# Substitutions in an antibody Fv directed at a GNAT family N-acetyltransferase

The target is a GNAT family N-acetyltransferase from Gammaproteobacteria. The site spans several strands and neighbouring helices, and mixes nonpolar, polar and charged side chains.

Target sequence: MEHQNNVLSNIKINAISWEQTMPIRHRVLWPDKPPEFCHIDGDAEAMHFGAFVNEILVCVASIYVDKNKARLRKFATDTSYQGQGVGSIMLNHIVQYLKKIQTEFFWCDARESALGIYQKLGMKKCSERFYKADVAYFKMELAL

Starting Fv: VH: QITLKESGPTLVKPTQTLTLTCTFSGFSLNYPFAINSWIRQPPGKALEWLASIGARDKKFYNPSLKSRLTVTKDTSKNQVVLTMTNMDPVDTATYYCARENGNGFGYWGQGTLVTVSS VL: DIQMTQSPSSLSTSVGDRVTITCRASQDIGIYLAWYQQKPGKAPKLLIYDAKHLQSGVASRFSGSGSGTDFTFTISSLQPEDVATYFCQQTLKFPETFGQGTKLEIK

Predicted starting complex, target first:
Amino acid sequence: MEHQNNVLSNIKINAISWEQTMPIRHRVLWPDKPPEFCHIDGDAEAMHFGAFVNEILVCVASIYVDKNKARLRKFATDTSYQGQGVGSIMLNHIVQYLKKIQTEFFWCDARESALGIYQKLGMKKCSERFYKADVAYFKMELAL
Amino acid sequence: QITLKESGPTLVKPTQTLTLTCTFSGFSLNYPFAINSWIRQPPGKALEWLASIGARDKKFYNPSLKSRLTVTKDTSKNQVVLTMTNMDPVDTATYYCARENGNGFGYWGQGTLVTVSS
Amino acid sequence: DIQMTQSPSSLSTSVGDRVTITCRASQDIGIYLAWYQQKPGKAPKLLIYDAKHLQSGVASRFSGSGSGTDFTFTISSLQPEDVATYFCQQTLKFPETFGQGTKLEIK
Repeated sequence: MEHQNNVLSNIKINAISWEQTMPIRHRVLWPDKPPEFCHIDGDAEAMHFGAFVNEILVCVASIYVDKNKARLRKFATDTSYQGQGVGSIMLNHIVQYLKKIQTEFFWCDARESALGIYQKLGMKKCSERFYKADVAYFKMELAL
Repeated sequence: QITLKESGPTLVKPTQTLTLTCTFSGFSLNYPFAINSWIRQPPGKALEWLASIGARDKKFYNPSLKSRLTVTKDTSKNQVVLTMTNMDPVDTATYYCARENGNGFGYWGQGTLVTVSS
Repeated sequence: DIQMTQSPSSLSTSVGDRVTITCRASQDIGIYLAWYQQKPGKAPKLLIYDAKHLQSGVASRFSGSGSGTDFTFTISSLQPEDVATYFCQQTLKFPETFGQGTKLEIK
């Protein structure tokens, strides 16, 4: 039953540049926006991760740090690889690295439809429901 | 391409302070979370991690040596500097700088042999 | 501190043979283990990260496996250029710690 979470056991997680994140950010998050919309302030100082399957980049995530608090943004998995555990493997890798470098706190704004992936990491809701463009969100957090 | 090069003295007398510099070239300035480290290897022996400096100048030291070690970073010169006080002949080793970004040490300098003798 | 224990300490075998080296961590490190090759007078070269993933440009005859505390490094068919010392390293947390190494020679 839980075999789907292990289908892509050869997923490689690497640090990547912010430029490398842009095609997936554009294709998955904002396909109808200009490419420059996908760049956000602080990308040059942020840490970016890519998940690769057979050398193909299929998932991206970006970590922005203020003092000892780390924020996850622009977490996106290619449509053809969604629901196969790629995102969970990525998030586990990120959390272990943040623990190693003694980051105190990890958080994100999570869509209500995606809470499960964050709850499996041990993240908890720390806000009431709020909305961005009619999509329901919760702030999720994890002490590290 | 990222390259690293160690520089500093190759001969030090007992009790003196060693200062080593690692100069990076080809380094991406857009990736501030890399961990830059000093690792030594006595002749014929295992690698020993000494110190690391990471994002936001966070510093990590080998607990057995921490009173003798200081690591700093100068981003304007693209350099990481190690200082090790009170050198002893047992500290004779090849000193490497190395860099990782979550996947182990993918980048190493060539190393510099530091001999500690009178 | 996490101690890394490697075995054997040395190994002498023939070209074409399968080589197996083991590494044990003193506590659970998940998958956070790297393998390095070091030739005399040279810096270590990263071969494998996260227990089983080959670093870019590394030959496919090298492989790794394991999780938790027990890890295995394998050369499927030994080549003359593989004569080196091999080290494991836990990458989970500071202090960074390395195995004592396995010196590999050809008979």

All structures and outcomes described here come from computation, and remain plausible predictions that no experiment has checked. Numbering is sequential along each chain and follows no antibody scheme. Antibody residues are labelled heavy or light, and unlabelled residues belong to the target. Each mutant is made from, and compared with, the incumbent, meaning the best design so far.

## 1. Heavy R56Q and light L92E

Heavy Arg56, in CDR-H2, hydrogen-bonds to the Val65 backbone, while light Leu92, in CDR-L3, grazes Gln96 and Lys100. With both replaced, predicted binding is essentially unchanged, and the starting design stays. Heavy Gln56 only brushes Val65, but backbone-mediated hydrogen bonds appear between light Glu92 and Gln96 and between heavy Lys58 and Ile101. The gains may offset the loss.

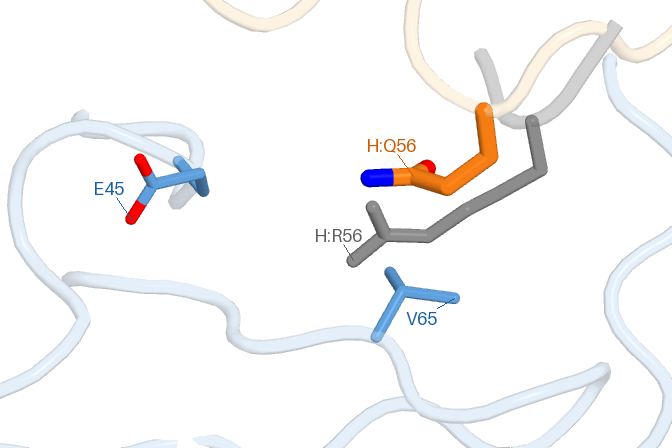
Heavy R56Q, with the old side chain in gray, the new one in orange, and target Glu45 and Val65 in blue. Each close-up shows one of several predicted models, with close polar atoms joined by dashes; a bond that most other predictions lack is treated as absent in the text.

## 2. Heavy N30M and heavy N103L

Heavy Asn30 lies at the edge of Ala44, whereas heavy Asn103, in CDR-H3, hydrogen-bonds to Asn14 and the Ile13 backbone. Predicted binding is far weaker for this mutant. Heavy Met30 finds no lasting partner, heavy Leu103 rests against His93, and heavy Asn101 stops packing on Ala15. A leucine side chain cannot hydrogen-bond to the target strand, which probably matters most.

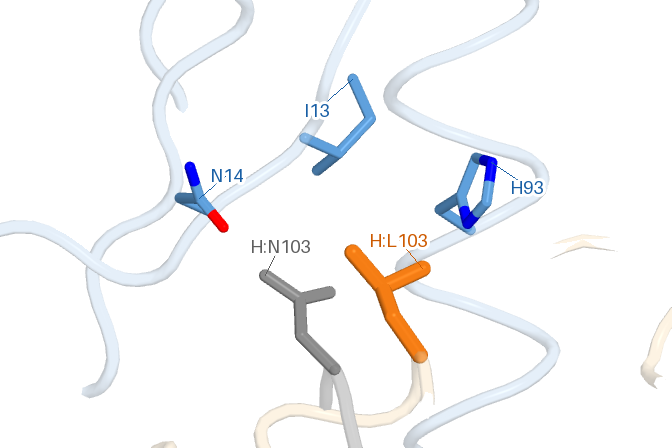
Heavy N103L with target Ile13, Asn14 and His93.

## 3. Light F94D

Light Phe94, in CDR-L3, lies against Lys100. Aspartate in its place makes predicted binding much weaker, and the complex can no longer be modelled reliably. Although an acid might seem a natural partner for lysine, this position probably needs a nonpolar surface to cover the lysine's hydrocarbon stem.

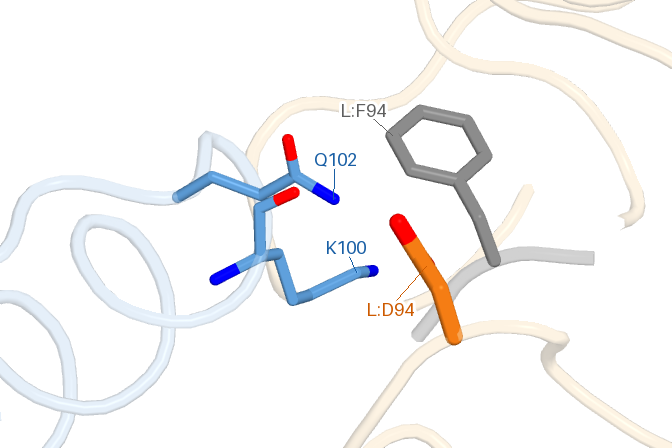
Light F94D with target Lys100 and Gln102.

## 4. Light Y32H and light E96W

Light Tyr32, in CDR-L1, packs against Gln96 of the target, and light Glu96, in CDR-L3, forms a salt bridge with Lys100. The substitutions give far weaker predicted binding and no dependable arrangement of the chains. Exchanging a charge partner for bulky tryptophan is a plausible cause, though the smaller ring of light His32 may contribute.

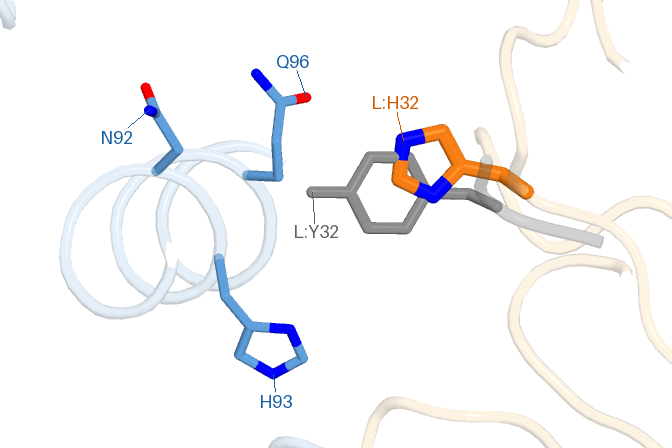
Light Y32H with target Asn92, His93 and Gln96.

## 5. Heavy K58F and light E96D

Heavy Lys58, in CDR-H2, skims Asn68, Ile101 and Gln102, and light Glu96 pairs with Lys100. Here predicted binding is weaker. Light Asp96 keeps the salt bridge, heavy Phe58 just reaches Lys67, and heavy Phe33 shifts its packing from Ala46 to Tyr97. The shorter acid may have poorer geometry, or the new ring may be left exposed; the effects cannot be separated.

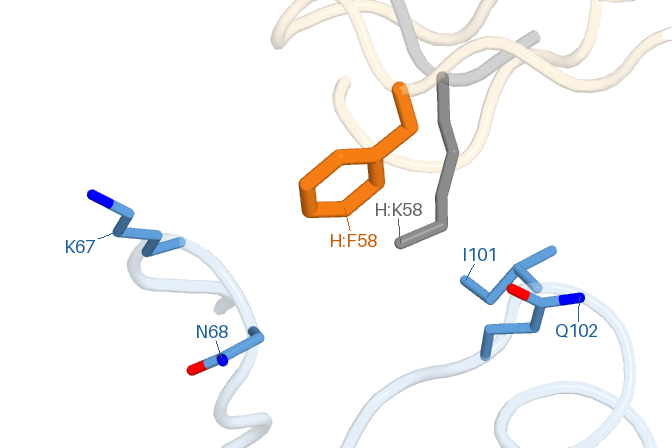
Heavy K58F with target Lys67, Asn68, Ile101 and Gln102.

## 6. Light K93Q and light F94L

Both positions face Lys100, which light Lys93 grazes and light Phe94 packs against. Predicted binding is stronger, and this mutant becomes the incumbent. Light Gln93 remains peripheral and light Leu94 preserves the packing. Heavy Lys58 gains a hydrogen bond to the Ile101 backbone, while heavy Phe33, heavy Ile35 and heavy Asn101 lose packing on Ala46, Tyr97 and Ala15, respectively. Removing a positive charge near Lys100 may help, but neither substitution is tested alone.

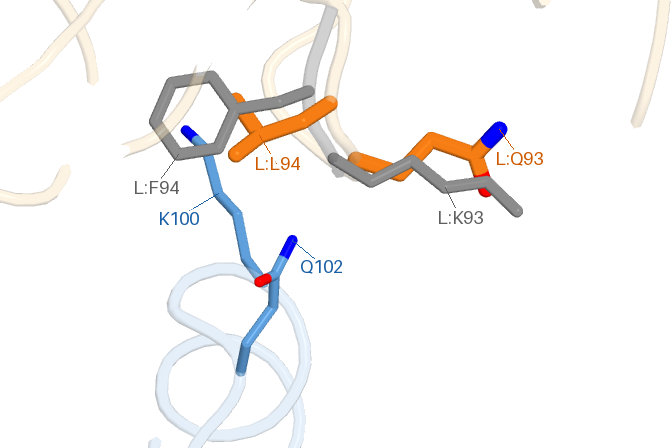
Light F94L and light K93Q with target Lys100 and Gln102.

## 7. Light Y49W and light L92W

Light Tyr49, a framework residue, hydrogen-bonds to Asn14, and light Leu92 sits loosely by Gln96 and Lys100. With tryptophan at both positions, predicted binding is much weaker. The Fv has no trustworthy placement, so the new contacts are unknown. Either large ring might crowd the interface, and the tyrosine hydroxyl may be missed.

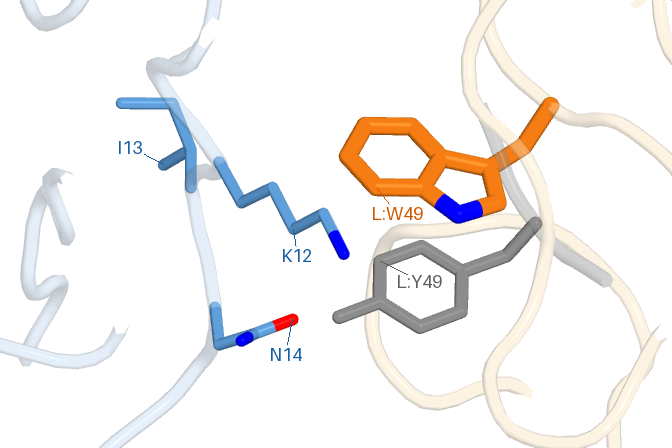
Light Y49W with target Lys12, Ile13 and Asn14.

## 8. Heavy N101E

In the incumbent, heavy Asn101 of CDR-H3 makes only marginal contact with Ala15. Glutamate gives stronger predicted binding and is carried forward. Its own contact is just as marginal, although heavy Phe33 now also packs against His48. Direct contacts do not explain the gain, which may reflect loop adjustment or longer-range electrostatics.

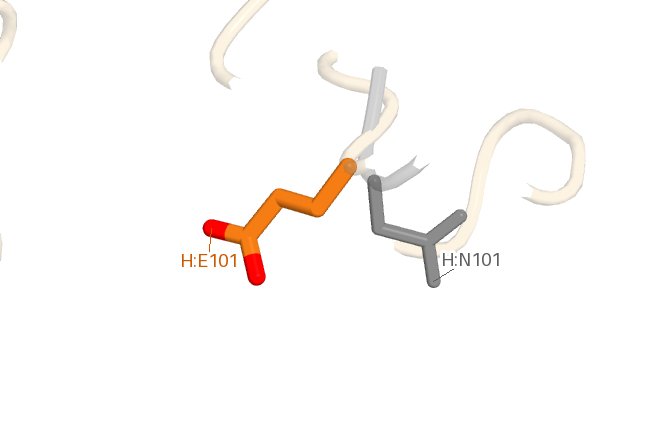
Heavy N101E, with no target residue near enough to be drawn.

## 9. Heavy K58Q and light L94F

Heavy Lys58 now hydrogen-bonds to Asn68 and the backbones of Ile101 and Gln102, while light Leu94 leans on Lys100. The mutant is predicted to bind more strongly and replaces the incumbent. Heavy Gln58 gives up those bonds and scarcely meets Ile101, and the restored light Phe94 packs on Lys100. The contacts offer no clear explanation. The ring may cover the lysine better, or shedding positive charge may help.

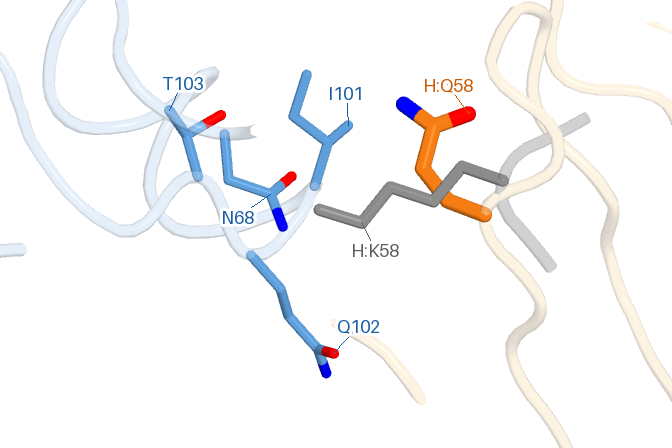
Heavy K58Q with target Asn68, Ile101, Gln102 and Thr103.

## 10. Heavy F33I and heavy E100K

Heavy Phe33, in CDR-H1, nestles among Ala15, Met47, His48, Phe49 and Tyr97, and heavy Glu100, in CDR-H3, forms a salt bridge with target Lys100. Far weaker predicted binding follows their replacement. Heavy Ile33 loses Met47 and His48, and heavy Lys100 brings a like charge close to the target lysine. Repulsion is probably the main cost, with reduced packing perhaps adding to it.

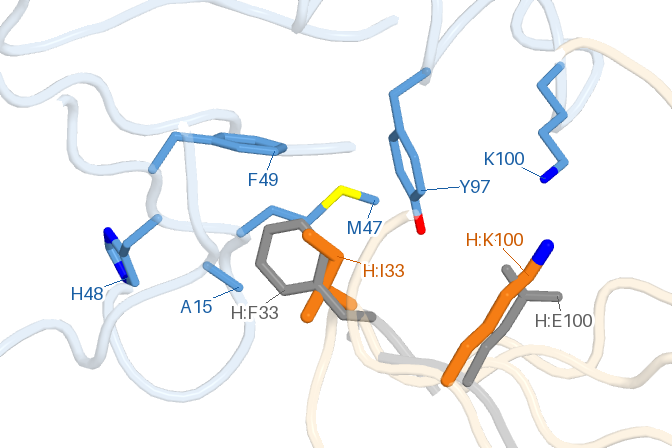
Heavy F33I and heavy E100K with target Ala15, Met47, His48, Phe49, Tyr97 and Lys100.

## 11. Light T91Y

Light Thr91, in CDR-L3, hydrogen-bonds through its backbone to Lys100. Tyrosine makes predicted binding weaker. The backbone bond survives, and heavy Ile35 and light Leu92 gain packing, but light Tyr32 loses a hydrogen bond to His93. The larger side chain may displace its neighbours unfavorably.

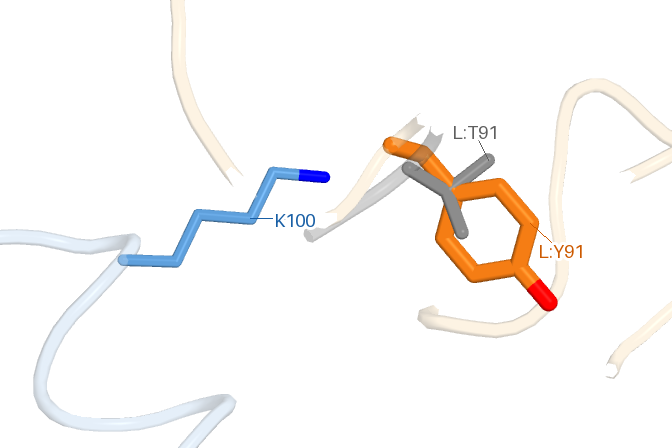
Light T91Y with target Lys100.

## 12. Heavy F33Y and light F94D

Heavy Phe33 occupies the patch around Met47 and Phe49, and light Phe94 covers Lys100. Predicted binding is far weaker, with no reliable model of the complex. Light F94D alone behaves similarly in mutant 3, so it could account for this result without any contribution from the tyrosine.

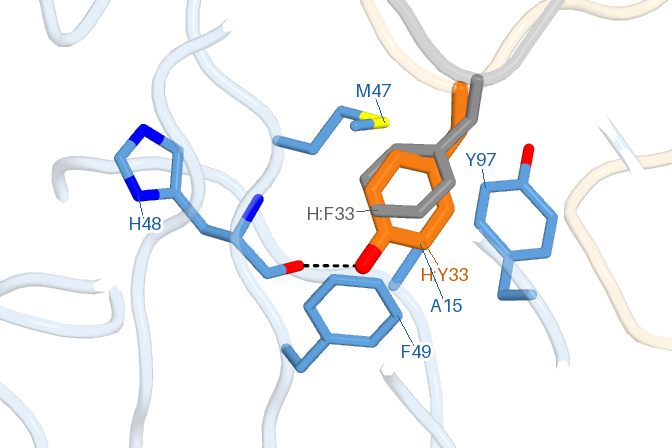
Heavy F33Y with target Ala15, Met47, His48, Phe49 and Tyr97.

## 13. Heavy Y31F and heavy F33Y

Within CDR-H1, heavy Tyr31 brushes Ala15, which also borders the patch filled by heavy Phe33. Swapping the two residue types gives weaker predicted binding. Heavy Phe31 makes no persistent contact. Heavy Tyr33 keeps Ala15, Met47 and Phe49, but loses His48 and meets Tyr97 through a backbone hydrogen bond in place of packing. The added hydroxyl may fit poorly, though either substitution could be responsible.

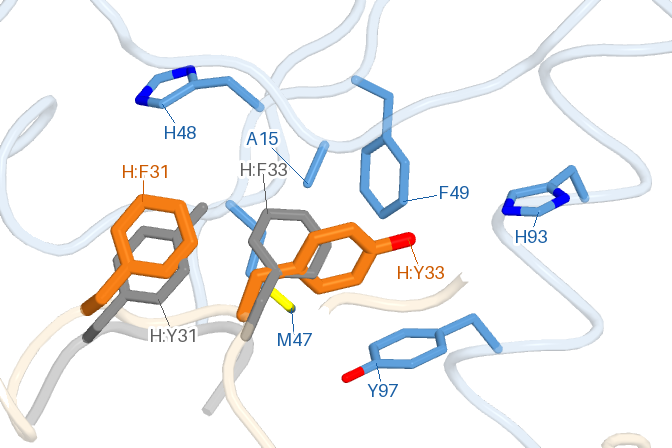
Heavy F33Y and heavy Y31F with target Ala15, Met47, His48, Phe49, His93 and Tyr97.

## 14. Heavy E100V and light F94E

Heavy Glu100 and light Phe94 both engage target Lys100, by a salt bridge and by packing, respectively. This mutant is predicted to bind much more weakly, and its position on the target is uncertain. Acidic and nonpolar groups apparently cannot trade places around the lysine.

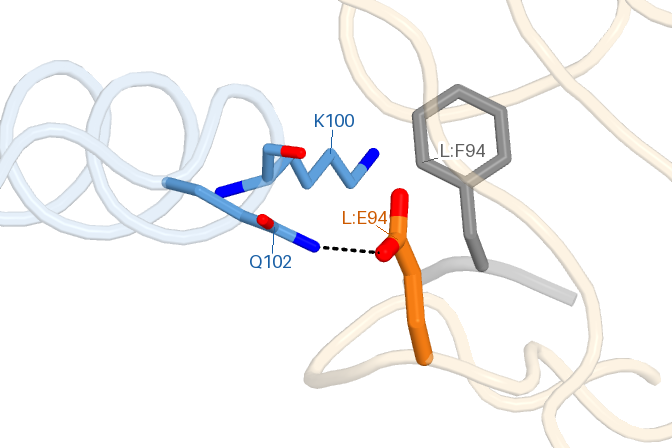
Light F94E with target Lys100 and Gln102.

## 15. Heavy Q58A and light Y49S

Heavy Gln58 grazes Ile101, while light Tyr49 packs on Lys12 and hydrogen-bonds to Asn14. Shortening both leaves predicted binding far weaker. Neither new side chain holds a contact with the target. The tyrosine has more to lose and is the likelier cause, in keeping with mutant 7, although neither mutant isolates it.

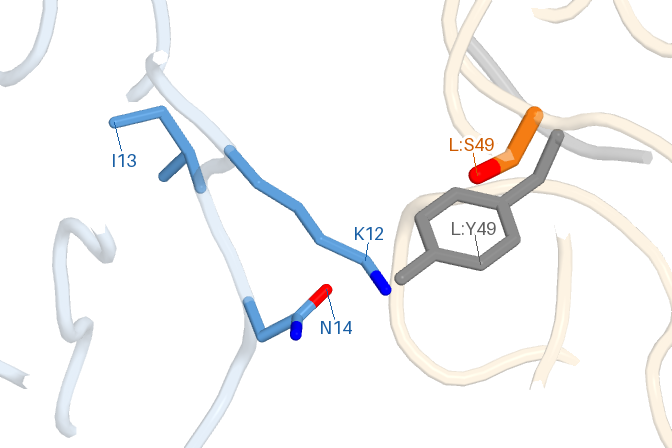
Light Y49S with target Lys12, Ile13 and Asn14.

## 16. Heavy F60N

Heavy Phe60, in CDR-H2, lies across Ile101 and Gln102. Predicted binding is weaker with asparagine. The new amide hydrogen-bonds to Gln102 and heavy Ile35 gains packing nearby, but heavy Pro32 leaves Glu45 and Ala46, and heavy Phe33 leaves Ala15. A polar bond seems a poor exchange for nonpolar cover on Ile101.

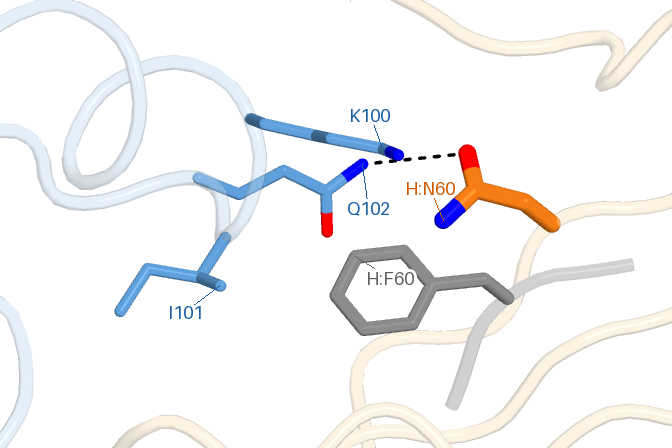
Heavy F60N with target Lys100, Ile101 and Gln102.

## 17. Heavy F33H

Histidine replaces heavy Phe33, the ring contacting Ala15, Met47, His48, Phe49 and Tyr97. Predicted binding is about the same, and the incumbent stands. Heavy His33 packs on Ala15, Met47 and Phe49, hydrogen-bonds to the His48 backbone, and bonds through its own backbone to Tyr97. These polar contacts may compensate for the smaller ring. Light Tyr32 loses its bond to His93 here too, so that loss alone is unlikely to explain mutant 11.

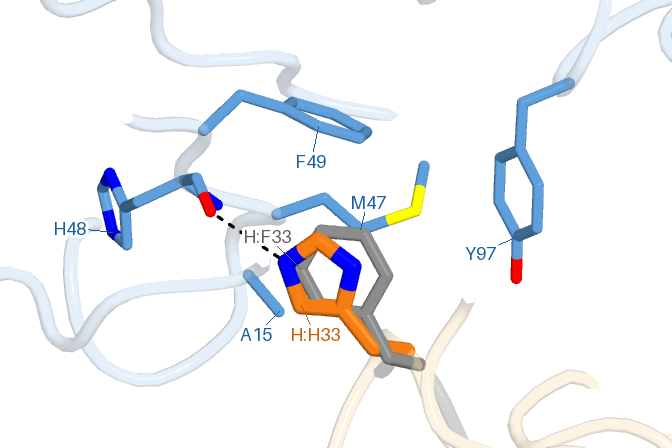
Heavy F33H with target Ala15, Met47, His48, Phe49 and Tyr97.

## The preferred design and what the target asks of a binder

Mutant 9 ranks highest, with far stronger predicted binding than the start and a confidently modelled interface. It carries heavy K58Q, heavy N101E and light K93Q.

Final Fv: VH: QITLKESGPTLVKPTQTLTLTCTFSGFSLNYPFAINSWIRQPPGKALEWLASIGARDQKFYNPSLKSRLTVTKDTSKNQVVLTMTNMDPVDTATYYCAREEGNGFGYWGQGTLVTVSS VL: DIQMTQSPSSLSTSVGDRVTITCRASQDIGIYLAWYQQKPGKAPKLLIYDAKHLQSGVASRFSGSGSGTDFTFTISSLQPEDVATYFCQQTLQFPETFGQGTKLEIK

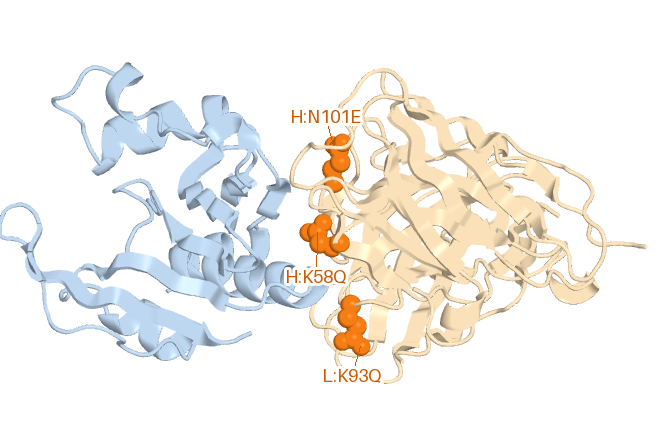
The whole final complex, with the target in pale blue, the binder in pale orange, and side chains that differ from the start as orange spheres.

The predictions favor an interface built around target Lys100, with glutamates at heavy 100 and light 96, a compact residue at light 91 offering its backbone, and phenylalanine or leucine at light 94. The retained substitutions are all peripheral and make the Fv more negative. Charge alone is no rule, however, since mutant 1 moves the same way without benefit.

Elsewhere, the predictions favor phenylalanine or histidine at heavy 33 against Ala15, Met47 and Phe49, and a nonpolar ring at heavy 60 over Ile101. Heavy Asn103 and light Tyr49 appear worth keeping as hydrogen-bond partners of Asn14, although that evidence comes from paired substitutions.

Single substitutions argue against aspartate at light 94, tyrosine at light 91 and asparagine at heavy 60. Paired ones further discourage glutamate at light 94 and, with less certainty, tyrosine at heavy 33. Every mutant that removes or reverses the charge at heavy 100 or light 96 is predicted to bind far more weakly.